The target was superoxide dismutase from Actinomycetes.

Target sequence: MTATGSDHTSPGNGIPGNPGPGPAILAAQQAAGVVAAKHRGDFAGAENLLAAMGDERTQARGFCLLAELALALVRTQTGQSMDDLVQELCLLMAEATHAGPPIAD

Starting minibinder: MSLSPVVTLMFFTLAALMILLKKENPEKSDEEIIEEILRFFEPFLTKEESEVAARFLQLVAERFK

Backbone model:
């Protein structure tokens, strides 16, 4: 069924040349990865992220499941793929966390 | 500020709620919908996280009209 599970399990590049993106972007990418992995049936990837979360695991599973259901409903209205929708939301999330305090409009 | 992985997952749920509630309640303003969503999640977020969430939901509302 899922014939290509090795893409995500490949070793890291070992070249983390860009520490500048900030923790908010990394957290958004991790959450997007959980949602996307479960949508594609990659439960091993989702379990690894949940295990790293520790005691918050049940909360993360609950919100991940709710997000999957709610985003699926959004997709029926917008026609976007799950990957496109999640990517858009990650960008907005990074924008919202980028400034923090005052916002120049 | 950085968001923990759990809070990040909550933000995806918040965004989906914003998009769906906006479509289901076109007579409500974005601000009313945002306040309703954040009131439910208030016990799970710090004050600072709630302020970021409000900003995020405004961006979502503008993007998904």
């Amino acid at each position: 069924m899922t014939a290509t599970g090795s893409d995500h399990t490949s070793p890291g590049n070992g070249i983390p040349g860009n520490p500048g993106p900030g923790p908010a972007i990394l957290a958004a990418q991790q959450a997007a990865g959980v949602v996307a992995a479960k949508h594609r049936g990659d439960f091993a990837g989702a379990e690894n992220l949940l295990a790293a979360m520790g005691d918050e695991r049940t909360q993360a599973r609950g919100f991940c499941l709710l997000a999957e259901l709610a985003l699926a409903l959004v997709r029926t209205q917008t026609g976007q793929s799950m990957d496109d929708l999640v990517q858009e939301l990650c960008l907005l999330m990074a924008e919202a966390t980028h400034a923090g305090p005052p916002i120049a409009d | 500020m950085s968001l923990s992985p759990v809070v990040t997952l909550m933000f995806f749920t918040l965004a989906a709620l914003m998009i769906l509630l906006k479509k289901e309640n076109p007579e409500k303003s974005d601000e009313e919908i945002i306040e309703e969503i954040l009131r439910f999640f208030e016990p799970f977020l710090t004050k600072e996280e709630s302020e970021v969430a409000a900003r995020f939901l405004q961006l979502v509302a503008e993007r998904f009209k």

All structures and effects described here were computationally predicted, and binding was never measured.

## Step 1: V6R/M10I/R39F

V6R/M10I/R39F was predicted to improve binding and became the parent sequence. In the binder's first helix, Arg6 reached target Gln59 and Ala60 where valine had touched Glu56, and Ile10 kept methionine's contact with target Phe63. In the second helix, Arg39 had lacked a steady partner, whereas Phe39 lay against target Lys38 and Phe43 and made a backbone hydrogen bond to Lys38. This step alone could not apportion the credit.

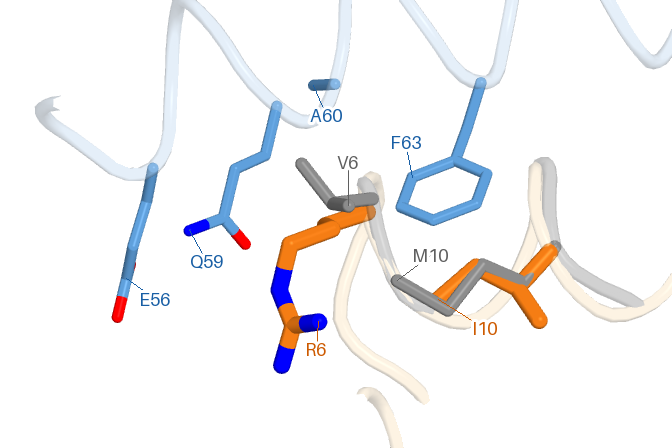
V6R and M10I near target Glu56, Gln59, Ala60 and Phe63, with the old binder overlaid on the new pose, old side chains gray, new ones orange and target residues blue. These views use one predicted model apiece and draw its polar contacts as dashes; a bond that most other predictions lack is treated as absent in the text.

## Step 2: F64L

F64L lowered predicted affinity and was dropped. Near the binder's C-terminus, Phe64 had touched target Leu85, Glu88 and Leu89, while leucine met Glu88 and Leu92. The smaller side chain probably covered this patch less well, and new contacts from binder Phe41 and Phe56 did not compensate.

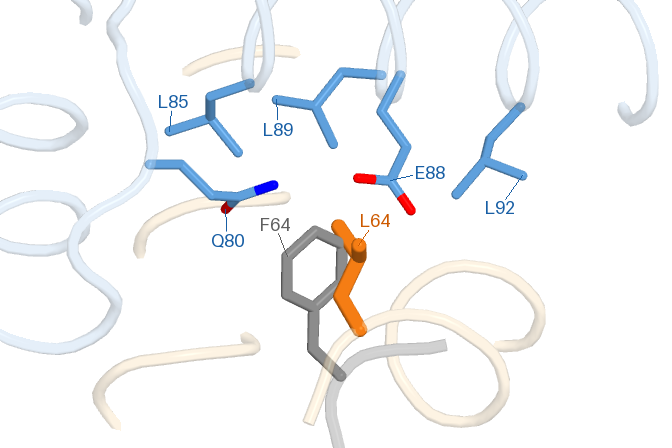
F64L among target Leu85, Glu88, Leu89 and Leu92.

## Step 3: L9N/F64Y

The predicted effect of L9N/F64Y was positive, and both replacements were kept. Binder Asn9 preserved leucine's contacts with target Phe63 and Cys64 while hydrogen bonding to the backbone of Ala60. Binder Tyr64 left target Leu85 and Leu89, touched Thr78 and hydrogen bonded to Gln80 and Glu88. Both new polar groups thus found partners, and either could have contributed.

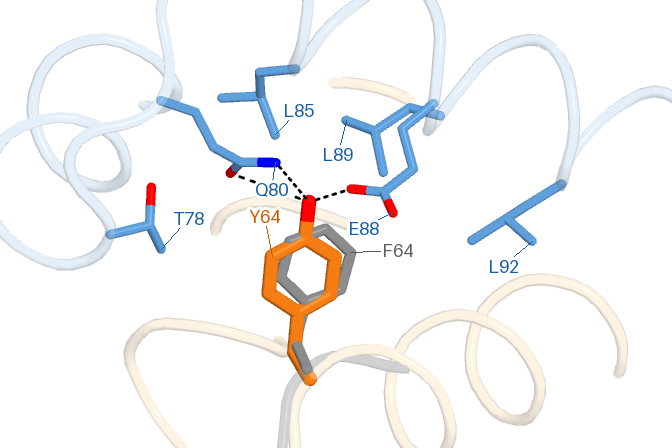
F64Y with target Thr78, Gln80, Leu85, Glu88 and Leu89.

## Step 4: A16R

A16R was predicted to impair binding severely and was discarded. In the binder's first helix, Ala16 had sat against target Ala70 and Leu71. The arginine variant could not be placed reliably, so a poor fit of its long, charged side chain in that nonpolar spot is only an inference.

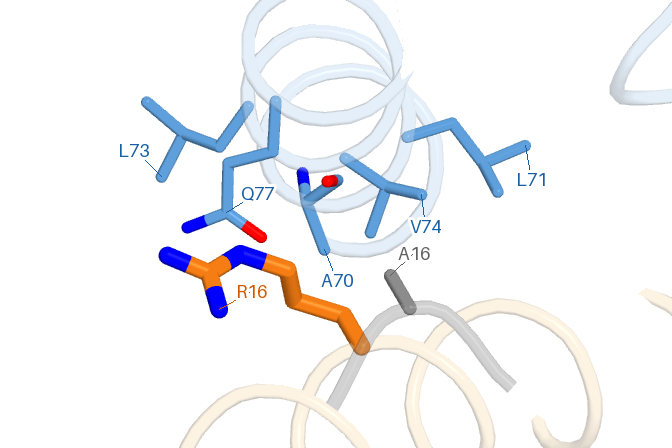
A16R near target Ala70, Leu71, Leu73 and Val74.

## Step 5: A16F/F44T

With A16F/F44T, predicted affinity was much lower, and the parent sequence stood. Binder Phe16 touched target Ala70, Leu73 and Val74 but lost Leu71. In the second helix, binder Phe44 had covered target Ala31, Val34, Leu50 and Phe63, whereas threonine offered only a hydrogen bond to Lys38. Binder Arg6 and Thr13 also lost hydrogen bonds. Crowding at position 16, an uncovered hydrophobic patch, or both could explain the result.

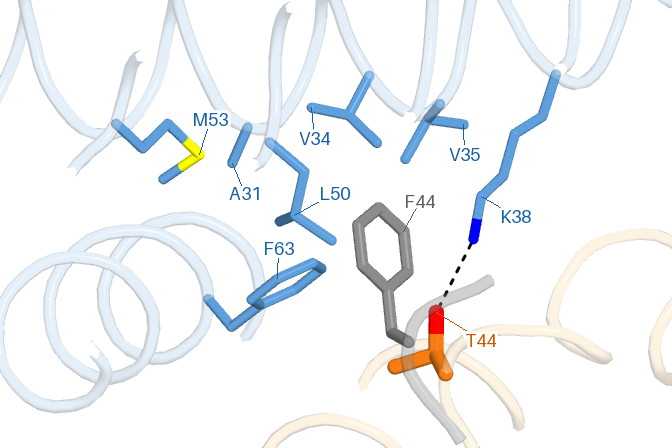
F44T with target Ala31, Val34, Lys38, Leu50 and Phe63.

## Step 6: F39Y/Y64F

F39Y/Y64F was predicted to be harmless but brought no gain and was not kept. Binder Tyr39 engaged target Lys38 just as phenylalanine had. Binder Phe64 gave up its hydrogen bonds and returned to target Leu85 and Leu89. That apparently even trade suggested Asn9 had mattered more in step 3.

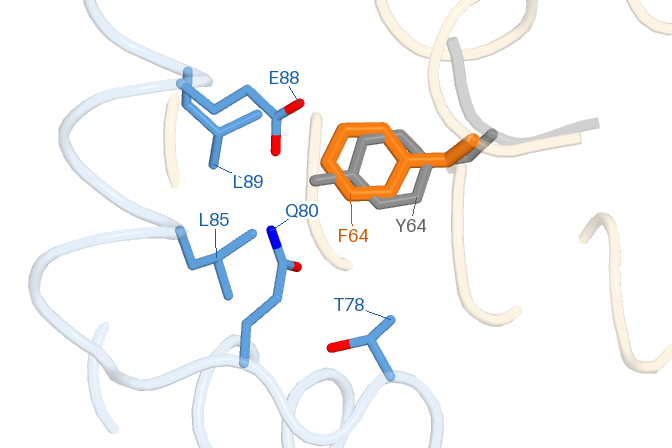
Y64F beside target Gln80, Leu85, Glu88 and Leu89.

## Step 7: K23R

The predicted effect of K23R was neutral, so lysine stayed. Both side chains reached from the binder's first helix to target Gln77, as might be expected of two long, positively charged residues.

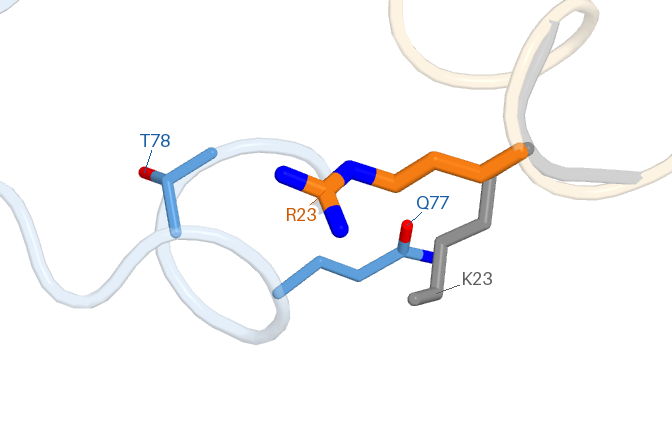
K23R next to target Gln77 and Thr78.

## Step 8: R6A/N9G/F40D

R6A/N9G/F40D was predicted to be very harmful and was rejected. Binder Ala6 still touched target Gln59 but lost arginine's hydrogen bond and its reach to Glu56 and Ala60. Binder Gly9 lost the bond to target Ala60 and only grazed the surface; glycine may also have weakened the helix. Binder Asp40 had no steady partner where phenylalanine had met target Val35, Lys38 and His39. With contacts lost at all three sites, no single replacement could be blamed.

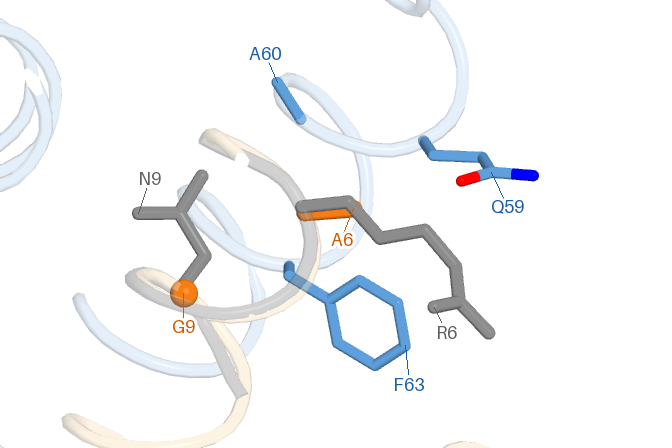
R6A and N9G near target Gln59, Ala60 and Phe63, with the old binder overlaid on the new pose.

## Step 9: I10M/F39R/V52I

I10M/F39R/V52I had a strongly negative predicted effect and was set aside. Binder Met10 still touched target Phe63, and Ile52, in the third helix, kept valine's contacts with target Ala96 and Thr97. Binder Arg39, however, lost the hold on target Lys38, perhaps because like charges repel. That made it a plausible contributor, though not an isolated one.

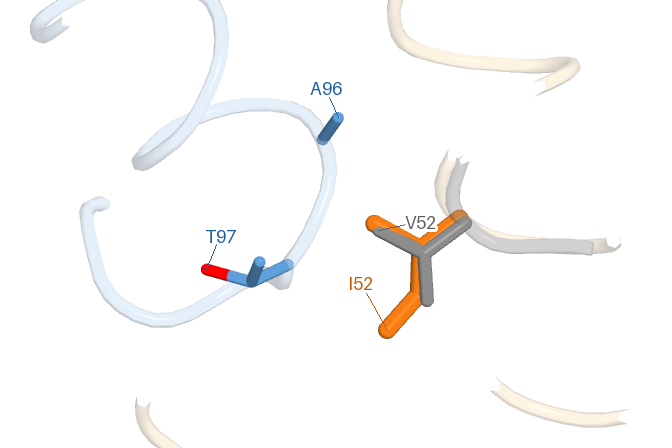
V52I against target Ala96 and Thr97.

## Step 10: L3I/T46S/Y64R

L3I/T46S/Y64R left predicted affinity about unchanged and was not adopted. All three sites lay in binder loops. Ile3 only brushed target Met93 and Thr97, which leucine had contacted, and neither residue at binder position 46 had a steady partner. Binder Arg64 kept a hydrogen bond to target Gln80 and formed a salt bridge with Glu88, apparently a fair substitute for tyrosine.

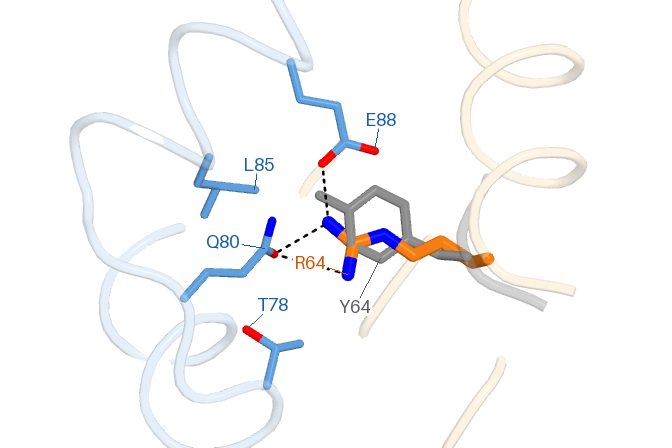
Y64R with target Thr78, Gln80, Leu85 and Glu88.

## Step 11: I10M

I10M was predicted to impair binding, so isoleucine remained. Either residue touched target Phe63, but with methionine, binder Pro43 lost target Val34 and binder Phe44 lost target Ala31, as in step 9. The branched, less flexible isoleucine may have helped seat the second helix.

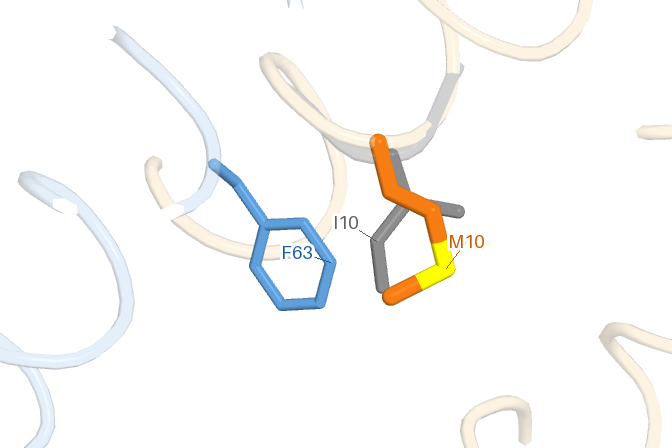
I10M beside target Phe63, with the old binder overlaid on the new pose.

## Step 12: F12Y/F41E/R63A

For F12Y/F41E/R63A the predicted effect was negative, and none was retained. Binder Tyr12 stayed among target Leu71, Val86, Leu89 and Met93 but lost Cys90, and its hydroxyl may have suited this nonpolar pocket poorly. Binder Glu41 lost phenylalanine's contact with target Val35, while binder Ala63 gave up the salt bridge to target Glu88. Any of these could have contributed.

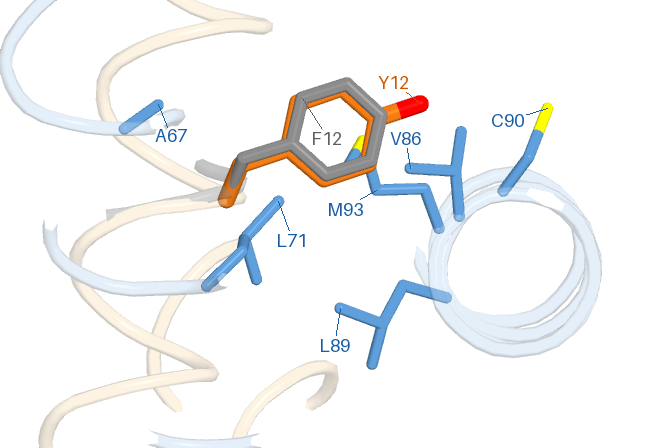
F12Y among target Leu71, Val86, Leu89, Cys90 and Met93.

## Step 13: F11D/R55H

Predicted affinity was far lower with F11D/R55H, which was dropped. Binder Asp11 still touched target Met93, but put a charge where an aromatic ring had met that nonpolar side chain, probably at a cost. In the third helix, binder His55 touched target Ala96 without arginine's hydrogen bond to its backbone or contact with Gly100. The two effects were not separated.

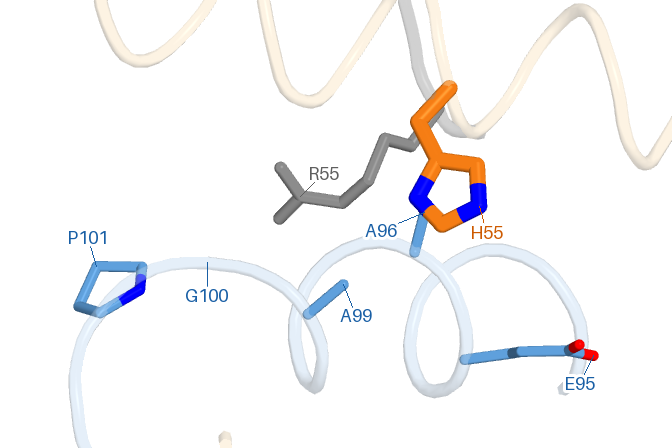
R55H near target Glu95, Ala96 and Gly100.

## Step 14: P43L

P43L was predicted to be helpful and joined the parent sequence. Binder Pro43 had touched target Val34 and Lys38, while leucine met Lys38 and Ala46. Its longer nonpolar side chain may have fitted better, and replacing proline also restored a backbone NH that could steady the second helix.

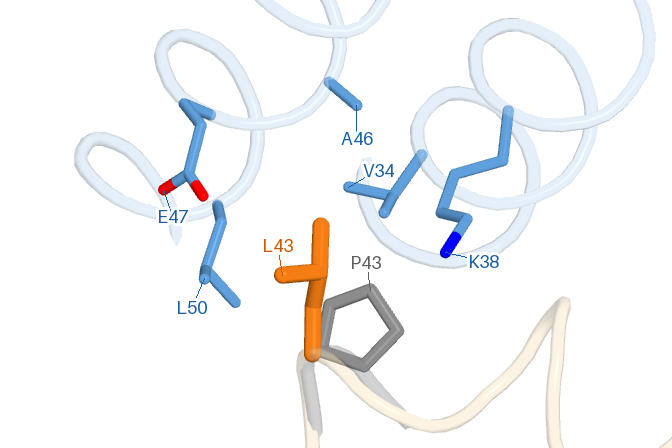
P43L with target Val34, Lys38, Ala46 and Glu47.

## Step 15: P5L/R6W/F12W

P5L/R6W/F12W was predicted to impair binding greatly and was discarded. Binder Leu5 had no steady contact where proline had grazed target Ala60, and binder Trp6 lost the hydrogen bond to target Gln59. Binder Trp12 kept phenylalanine's partners and added target Ala67, yet binder Leu3, Phe41 and Phe44 each lost a contact. The added bulk may have shifted the binder.

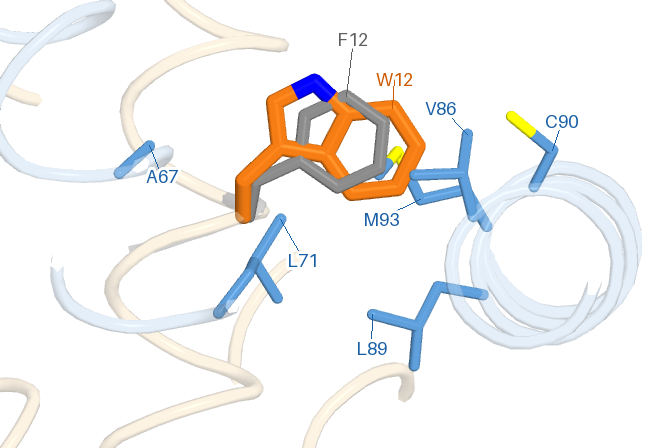
F12W among target Ala67, Leu71, Val86, Leu89, Cys90 and Met93.

## Step 16: N9V

N9V was predicted to be harmful, and asparagine stayed. Binder Val9 touched target Ala60, Phe63 and Cys64, but its side chain could not hydrogen bond to the Ala60 backbone. Leucine and glycine had lacked that bond too, supporting the inference that it mattered.

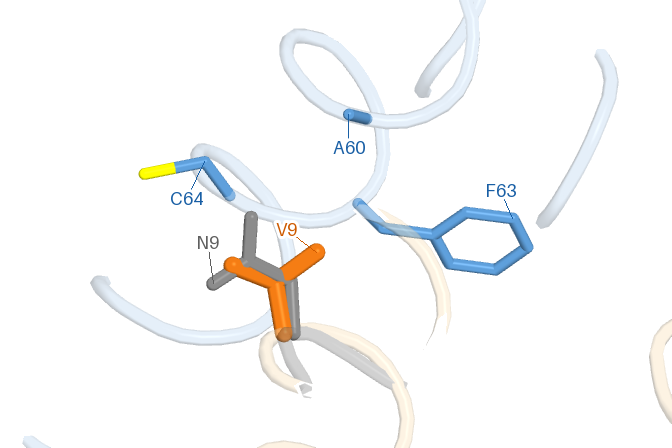
N9V beside target Ala60, Phe63 and Cys64.

## Step 17: F40D

F40D gave higher predicted affinity and was carried forward. Binder Asp40 lost phenylalanine's contact with target Lys38 but kept Val35 and His39, now hydrogen bonding to the histidine. Elsewhere, binder Phe44 gained target Met53. The loss in step 8 therefore probably came from R6A/N9G, although the parent sequence had since changed.

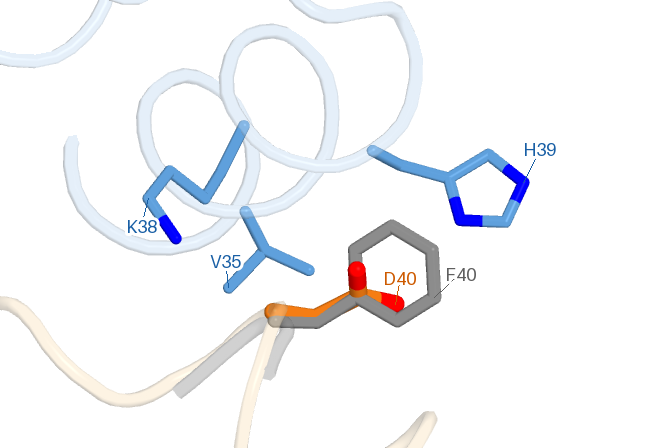
F40D with target Val35, Lys38 and His39.

## Step 18: D40G

D40G made essentially no difference to predicted affinity, and aspartate was retained. Binder Gly40 only skimmed the target and made no hydrogen bond to its His39, which binder Phe39 now touched. The hydrogen bond thus seemed dispensable, and the gain in step 17 may have owed more to removing phenylalanine.

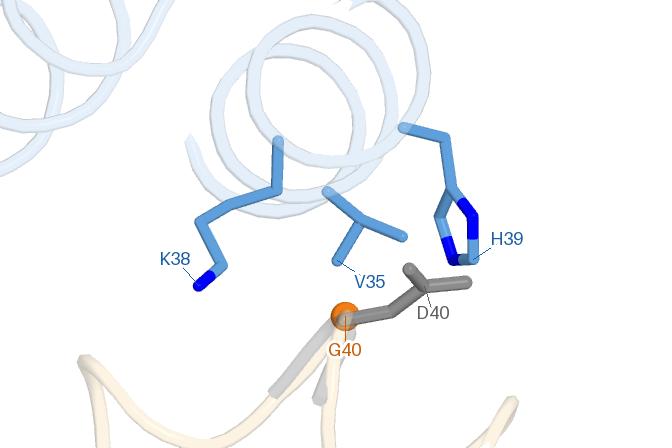
D40G near target Val35, Lys38 and His39.

## Step 19: A15E/D40N

The predicted effect of A15E/D40N was strongly negative, and the pair was rejected. Binder Asn40 still hydrogen bonded to target His39 but lost Val35, and binder Phe39 lost its backbone bond to target Lys38. In the first helix, binder Glu15 put a charge against target Leu89, where alanine had sat. Since position 40 had tolerated glycine, Glu15 was the likelier cause, though it was never tried alone.

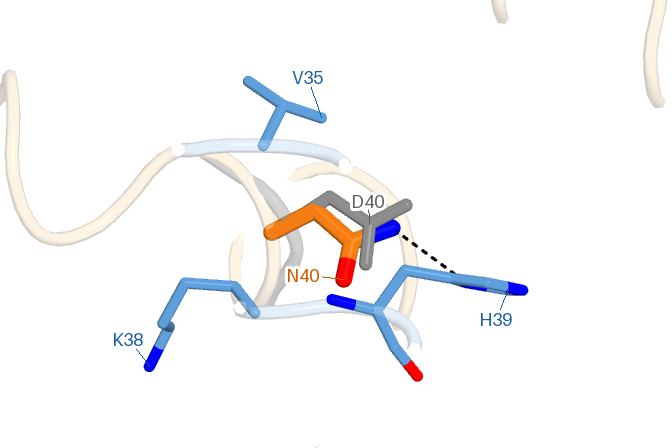
D40N beside target Val35, Lys38 and His39.

## The resulting design

The best design came from step 17 and carried V6R/L9N/M10I/R39F/F40D/P43L/F64Y. Its predicted affinity was much higher than the starting design's, and its interface was modelled with confidence.

Final sequence: MSLSPRVTNIFFTLAALMILLKKENPEKSDEEIIEEILFDFELFLTKEESEVAARFLQLVAERYK

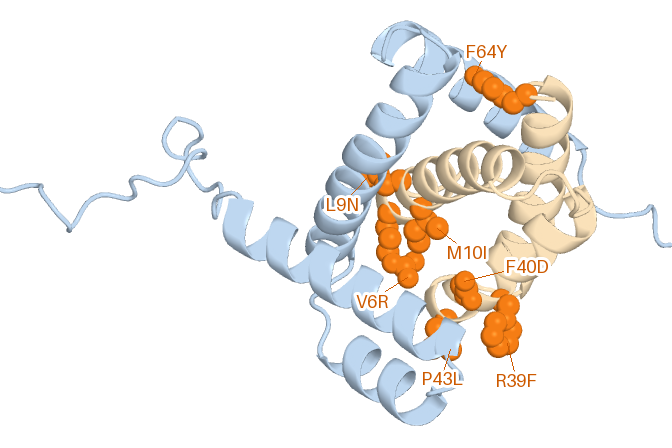
The final complex, with the target pale blue, the binder pale orange and side chains that differ from the start as orange spheres.

## What the predictions favored

The predictions favored a largely nonpolar first helix on the binder: Phe11 on target Met93, Phe12 in the pocket around target Leu71 and Leu89, and small residues at positions 15 and 16. Single replacements supported binder Asn9 over valine, probably for its hydrogen bond to the target backbone, and Ile10 over methionine. Binder Arg6 bonded to target Gln59, though its contribution was never isolated.

In the binder's second helix, they favored aromatic residues at positions 39 and 44, leucine over proline at 43, and aspartate or glycine over phenylalanine at 40. The third helix laid binder Val52, Phe56 and Leu59 along the target from Leu92 to Thr97, with polar links from binder Arg55 and Arg63. Binder position 64 accepted tyrosine, phenylalanine or arginine, while leucine fared worse.

The clearest thing to avoid in the binder was arginine at position 16. Combined replacements also argued, less directly, against phenylalanine there, acidic residues at 11, 15 or 41, larger rings at 12, arginine at 39 and a small polar residue at 44.